User: What surface does this 86-residue minibinder cover on its target, a DUF1488 domain-containing protein?

Target: MEIIELEPSVSADGRAVIFQLSTRGRDLECAVTREALEQHFWLQRDAGEERVLKTFADGRKRITAVAERKMLARPGEKVLLTIADFAARG

Starting binder: SRREREREARRLDRILRRILRQARRLVEQIKNNSGGRREAAKRELDALKKEIEDASFLLQEIGADEIEDKYNRQMRRINRRYQRVT

Computed backbone of the complex, before any changes:
């Protein structure tokens, strides 16, 4: 069975969504915190894993764009997106 | 192309103004209703979230900082109310 590219998953501690950022032929593991999804993407605080992943999917384009920007600023580092990364100008 | 970006920013401004007004109204309906009416308002807001994110992404891509800041603040305010009522 060839690979179905596995999409994002909730971290083991439930506090982030893990996803892949593909750019220039490379995959980089990224994460976005639950708190960022709650504050900027309408996630309910007590939401279960299924709703967390749907919230991520609904905001995927914006999340991915922010992740790519942060990756360019810190090459080679794992990208973790927090509440602050979605504030317009600090 | 700069003028095209300015026209697109004005278009997105009108779209976001309308759909965030709708989102604010739905949050008030969630706050003020129970049972079926509350659940229907939640479903409508869930459906609206995708439209908000699509428009917000396009606004971020064209780099209209003032308009983007305005709607990010409005979205955060509405989202805080949403969290308090759900």
């Amino acid at each position: 069975m060839e690979i179905i590219e596995l999409e994002p998953s909730v971290s083991a501690d439930g506090r982030a969504v893990i996803f892949q950022l593909s750019t220039r032929g490379r995959d980089l593991e990224c994460a976005v915190t639950r708190e960022a999804l709650e504050q900027h993407f309408w996630l309910q605080r007590d939401a279960g894993e299924e709703r967390v992943l749907k919230t991520f999917a609904d905001g995927r384009k914006r999340i991915t764009a922010v992740a790519e920007r942060k990756m360019l600023a810190r090459p080679g580092e794992k990208v973790l997106l927090t509440i602050a990364d979605f504030a317009a100008r600090g | 192309s700069r003028r095209e970006r300015e026209r697109e920013a004005r278009r997105l401004d009108r779209i976001l103004r309308r759909i965030l007004r709708q989102a604010r109204r739905l949050v008030e309906q969630i706050k003020n209703n129970s049972g079926g009416r509350r659940e229907a308002a939640k479903r409508e807001l869930d459906a609206l979230k995708k439209e908000i994110e699509d428009a917000s992404f396009l606004l971020q891509e064209i780099g209209a900082d003032e308009i983007e800041d305005k709607y990010n603040r409005q979205m955060r305010r509405i989202n805080r109310r949403y969290q308090r009522v759900t």

Model: Its second and third helices cover the target loop carrying W42 and Q44, along with neighbouring helices bearing charged residues such as R51, D58 and R62. All structures and binding outcomes here are computed, not measured.

User: What happens with binder swaps E to L at position 53 and D to Q at position 54?

Model: The modelled interaction gets weaker. On helix 2, E53 rests against target F41 and forms a salt bridge with R62, while D54 only grazes target K61. Losing the bridge may matter, but the swaps come together and this candidate has no reliable pose.

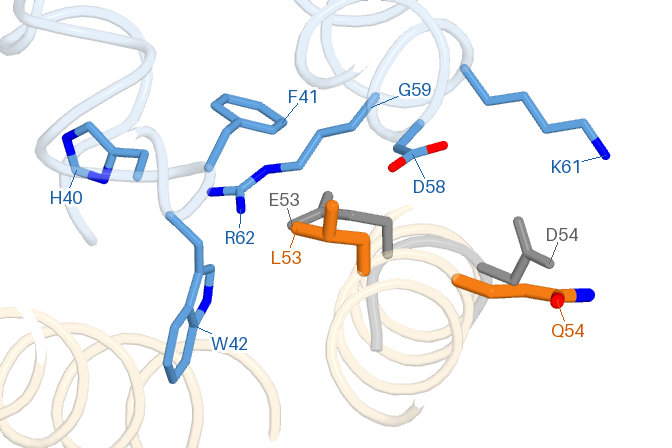
E to L at position 53 and D to Q at position 54 near target F41, K61 and R62, with old side chains gray, new ones orange and target residues blue. Only one of the repeated predictions is pictured each time, with dashes for its possible hydrogen bonds; the text counts only contacts that most of the models share.

User: And D to E at position 46 with E to K at position 53?

Model: Predicted binding is much weaker. Binder D46 and E53 originally pair with target R51 and R62. Lysine could repel R62, though the candidate cannot be placed confidently and neither swap is isolated.

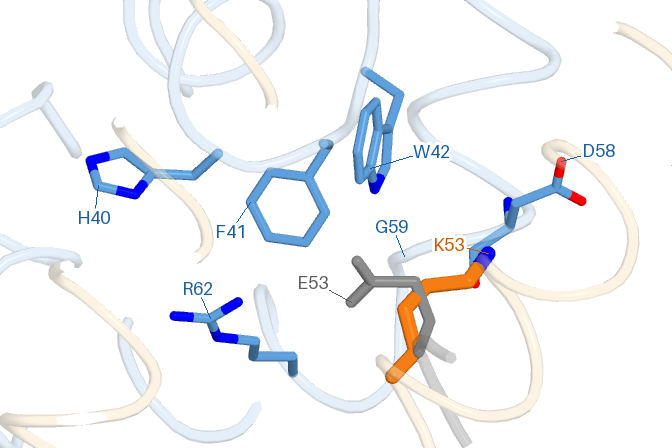
E to K at position 53 near target F41, D58 and R62.

User: What about E to V at position 68?

Model: The modelled interaction gets much stronger, and this becomes the parent sequence, the base for further swaps. On helix 3, E68 has no lasting target contact, and valine merely brushes target R62. Elsewhere some contacts fade, but binder N72 gains hydrogen bonds to target H40 and the Q39 backbone, so the benefit may be indirect.

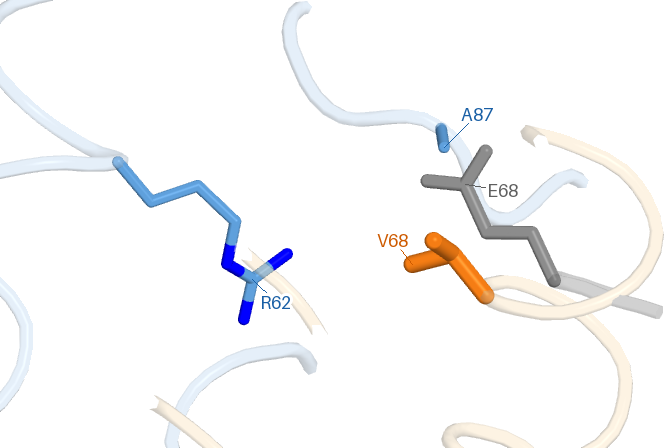
E to V at position 68 near target R62 and A87.

User: How does N to S at position 72 fare?

Model: It greatly weakens the modelled interaction. Binder N72 hydrogen-bonds to target H40, W42 and the Q39 backbone, whereas serine holds no steady contact. It is probably too short to replace the amide.

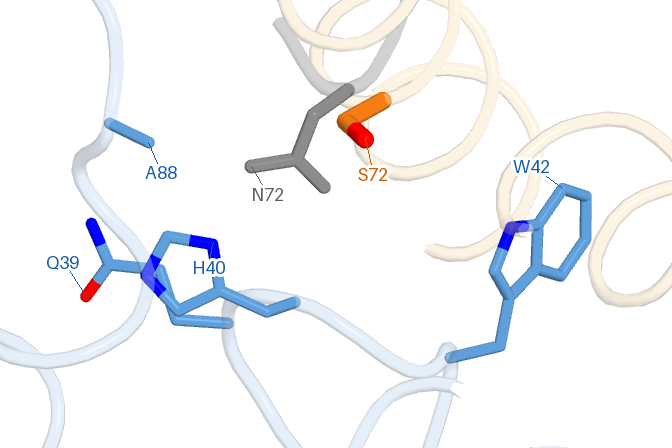
N to S at position 72 near target Q39, H40 and W42.

User: And Q to K at position 83?

Model: The interaction is weaker in the model. Near the end of helix 3, Q83 lies against target Q44 and R45 and hydrogen-bonds to the R45 backbone. Lysine hardly reaches R45, perhaps because both are positive.

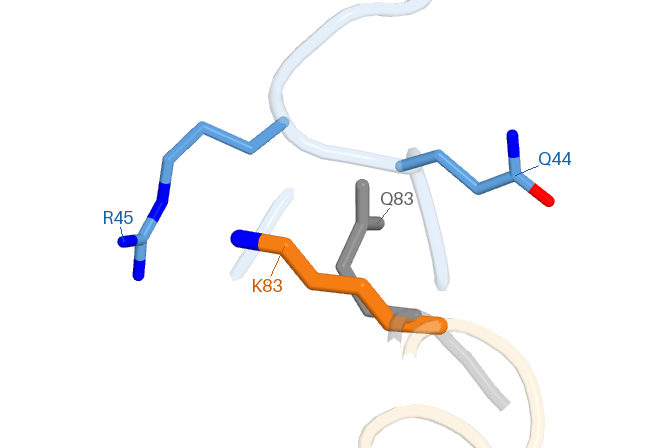
Q to K at position 83 beside target Q44 and R45.

User: What of R to S at position 76 with Q to D at position 83?

Model: Together they make the modelled interaction much weaker. Binder R76 leans on target Q39, which the small serine only skims. Aspartate hydrogen-bonds to target Q44 but gives up glutamine's contact with R45. Either swap could be responsible.

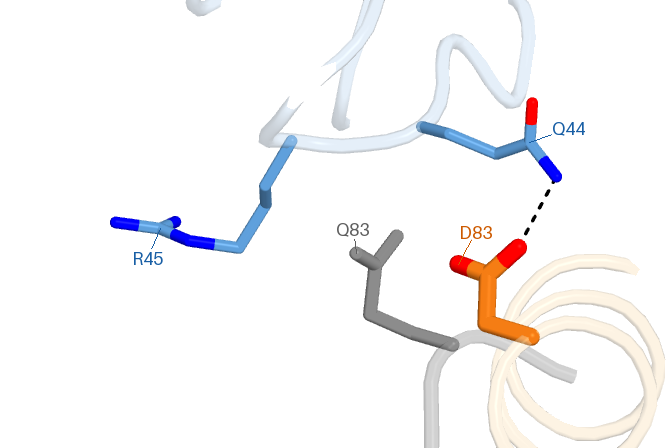
Q to D at position 83 beside target Q44 and R45.

User: How about D to E at position 69 with M to R at position 75?

Model: Predicted binding weakens sharply. Binder D69 hydrogen-bonds to the backbone of target A88, while the longer glutamate just grazes R89. Arginine keeps methionine's packing against target W42 but brings positive charge near R62, and the pose shifts. Both the lost bond and repulsion may contribute.

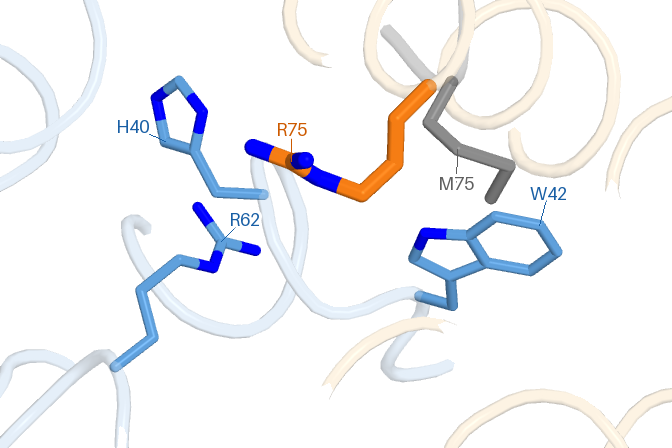
M to R at position 75 near target H40, W42 and R62.

User: What does Q to E at position 83 do?

Model: The modelled interaction gets much weaker. Glutamate still meets target Q44 and bonds to the R45 backbone, so local contacts explain little. Binder N72 and N79 lose hydrogen bonds to target W42, suggesting that the charge unsettles the wider interface.

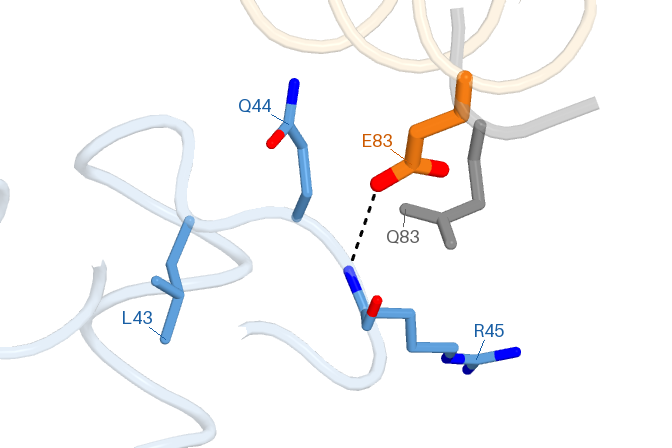
Q to E at position 83 beside target L43, Q44 and R45.

User: And I to Y at position 52?

Model: This candidate's modelled interaction is far weaker. Binder I52 sits against target W42, but tyrosine finds no stable contact. The pose shifts, and binder E53 and F57 stop packing against target R62. The larger ring probably fits poorly.

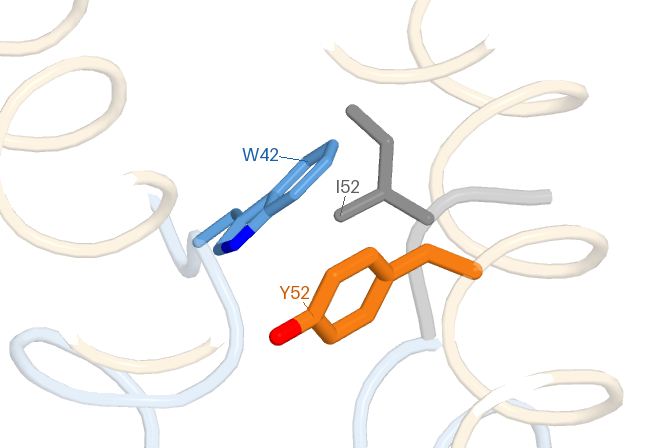
I to Y at position 52 near target W42.

User: What comes of E to Q at position 53 with S to L at position 56?

Model: The modelled interaction gets stronger, and both swaps join V68 in the parent sequence. Glutamine trades the salt bridge with target R62 for hydrogen bonds to R62 and the H40 backbone. Leucine packs against target W42 and R62, which serine barely reaches. Binder Q60 also gains a hydrogen bond to target R62, and binder E61 a salt bridge to target R69. Fuller packing plausibly helps, but neither swap can take the credit alone.

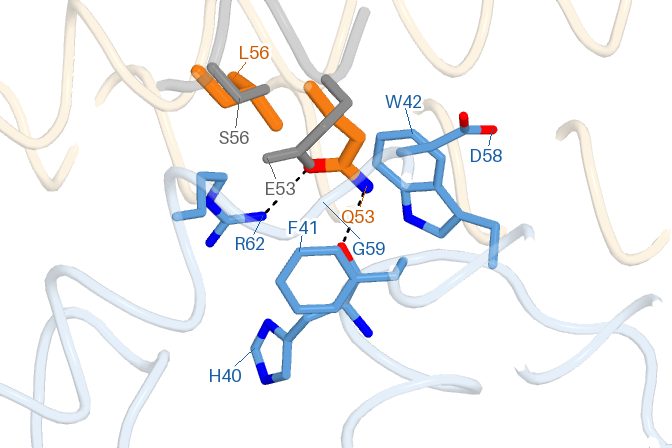
E to Q at position 53 and S to L at position 56 near target H40, W42 and R62.

User: What about L to H at position 56?

Model: A much weaker modelled interaction results. Leucine spans target W42 and R62, while histidine keeps only R62. A flat, more polar ring seems a poor substitute for an aliphatic side chain beside the tryptophan.

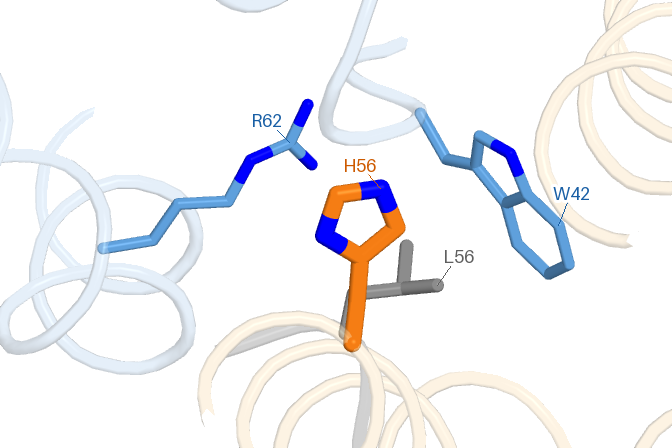
L to H at position 56 near target W42 and R62.

User: And Y to L at position 82?

Model: Predicted binding becomes far weaker. Both side chains rest on target Q44, so the contacts offer no clear explanation. Tyrosine's broad ring may cover that loop better.

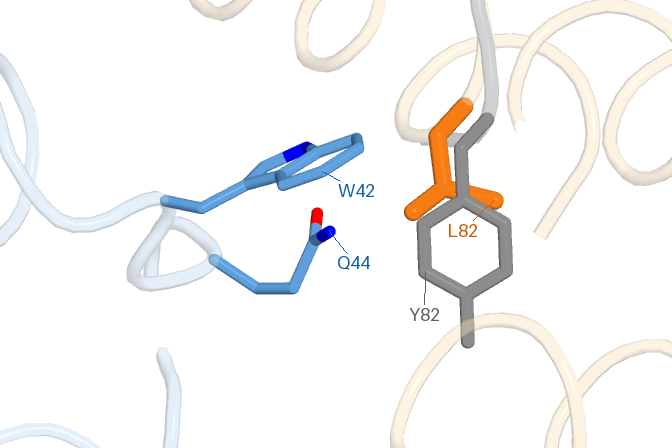
Y to L at position 82 near target W42 and Q44.

User: How do I to L at position 52 and F to L at position 57 fare?

Model: The pair weakens the modelled interaction greatly. Position 52 still touches target W42, but L57 keeps only target K61, where phenylalanine also covers R62. Binder N72 loses its bond to target H40 too. Shape appears to matter beyond hydrophobicity, at one position or both.

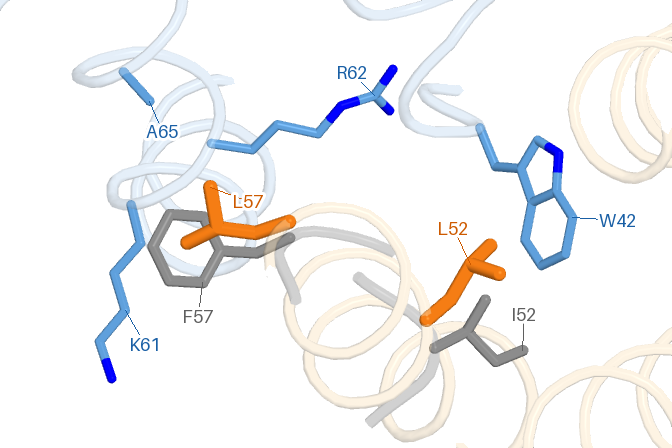
I to L at position 52 and F to L at position 57 near target W42, K61 and R62.

User: What happens with Q to S at position 60?

Model: The modelled interaction is about the same, and the parent sequence keeps Q60. Glutamine hydrogen-bonds to the side chain and backbone of target R62, while serine makes no lasting contact. Those bonds seem dispensable, perhaps because water can replace them.

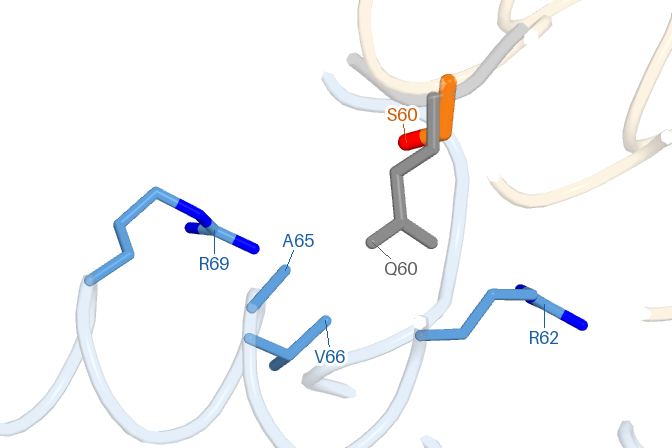
Q to S at position 60 near target R62, A65 and R69.

User: And F to Q at position 57?

Model: Here the modelled interaction gets weaker. Glutamine lies against target K61 and R62 as phenylalanine does, though binder E61 loses its salt bridge to target R69. An aromatic face may better suit the hydrocarbon stems of lysine and arginine.

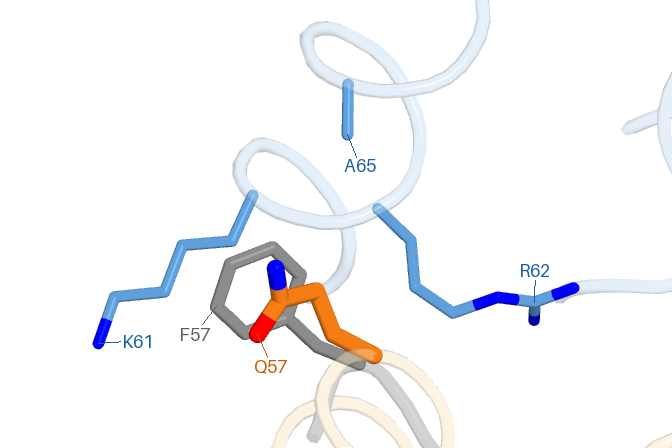
F to Q at position 57 near target K61, R62 and A65.

User: What about I to R at position 52 with Q to R at position 60?

Model: Binding is predicted to be much weaker. In the parent sequence, I52 meets target W42 and Q60 bonds to target R62. The arginines might disrupt that packing and repel R62, but without a trustworthy pose this is conjecture.

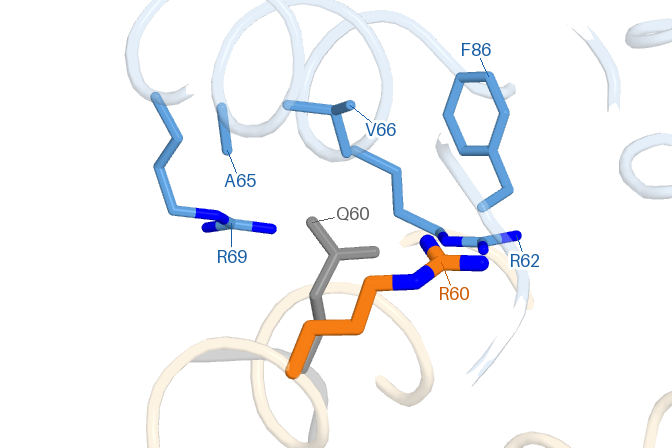
Q to R at position 60 near target R62, R69 and F86.

User: And Q to V at position 83?

Model: The modelled interaction gets stronger, so valine enters the parent sequence. Glutamine packs against target Q44 and hydrogen-bonds to R45, whereas valine only brushes Q44, so the contacts do not explain the gain. Given the lysine, aspartate and glutamate candidates, this position may prefer an uncharged side chain.

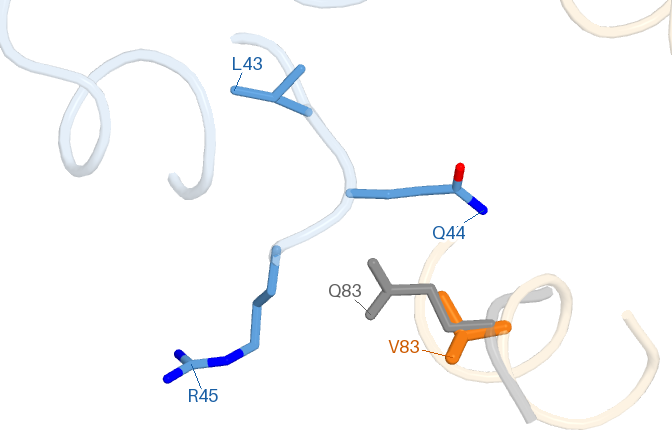
Q to V at position 83 beside target L43, Q44 and R45.

User: Which candidate ranks highest overall?

Model: The one combining Q53, L56, V68 and V83, whose modelled interaction is much stronger than the starting binder's and whose interface is confidently predicted.

Final binder: SRREREREARRLDRILRRILRQARRLVEQIKNNSGGRREAAKRELDALKKEIQDALFLLQEIGADEIVDKYNRQMRRINRRYVRVT

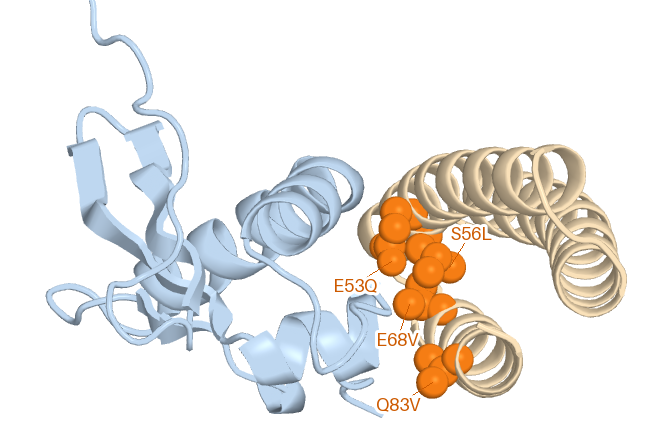
The final complex, with the target pale blue, the binder pale orange and side chains that differ from the start as orange spheres.

User: What does this target want from a binder?

Model: The predictions favor well-fitted hydrophobic packing around target W42 and along K61 and R62, supplied by binder I52, L56, F57 and M75. They also favor an amide at binder position 72 to reach target Q39, H40 and W42, and tyrosine at 82 against target Q44. Binder Q53 does well alongside L56. Binder D46, D69 and R76 contact target R51, A88 and Q39 respectively, though their individual worth is untested. Valine is favored at binder positions 68 and 83 despite little direct contact, while 60 tolerates serine.

On the binder, the predictions disfavor tyrosine at 52, histidine at 56, glutamine at 57, serine at 72, leucine at 82 and charge at 83. Added positive charge near target R62 also looks unfavorable, although that evidence comes only from paired swaps.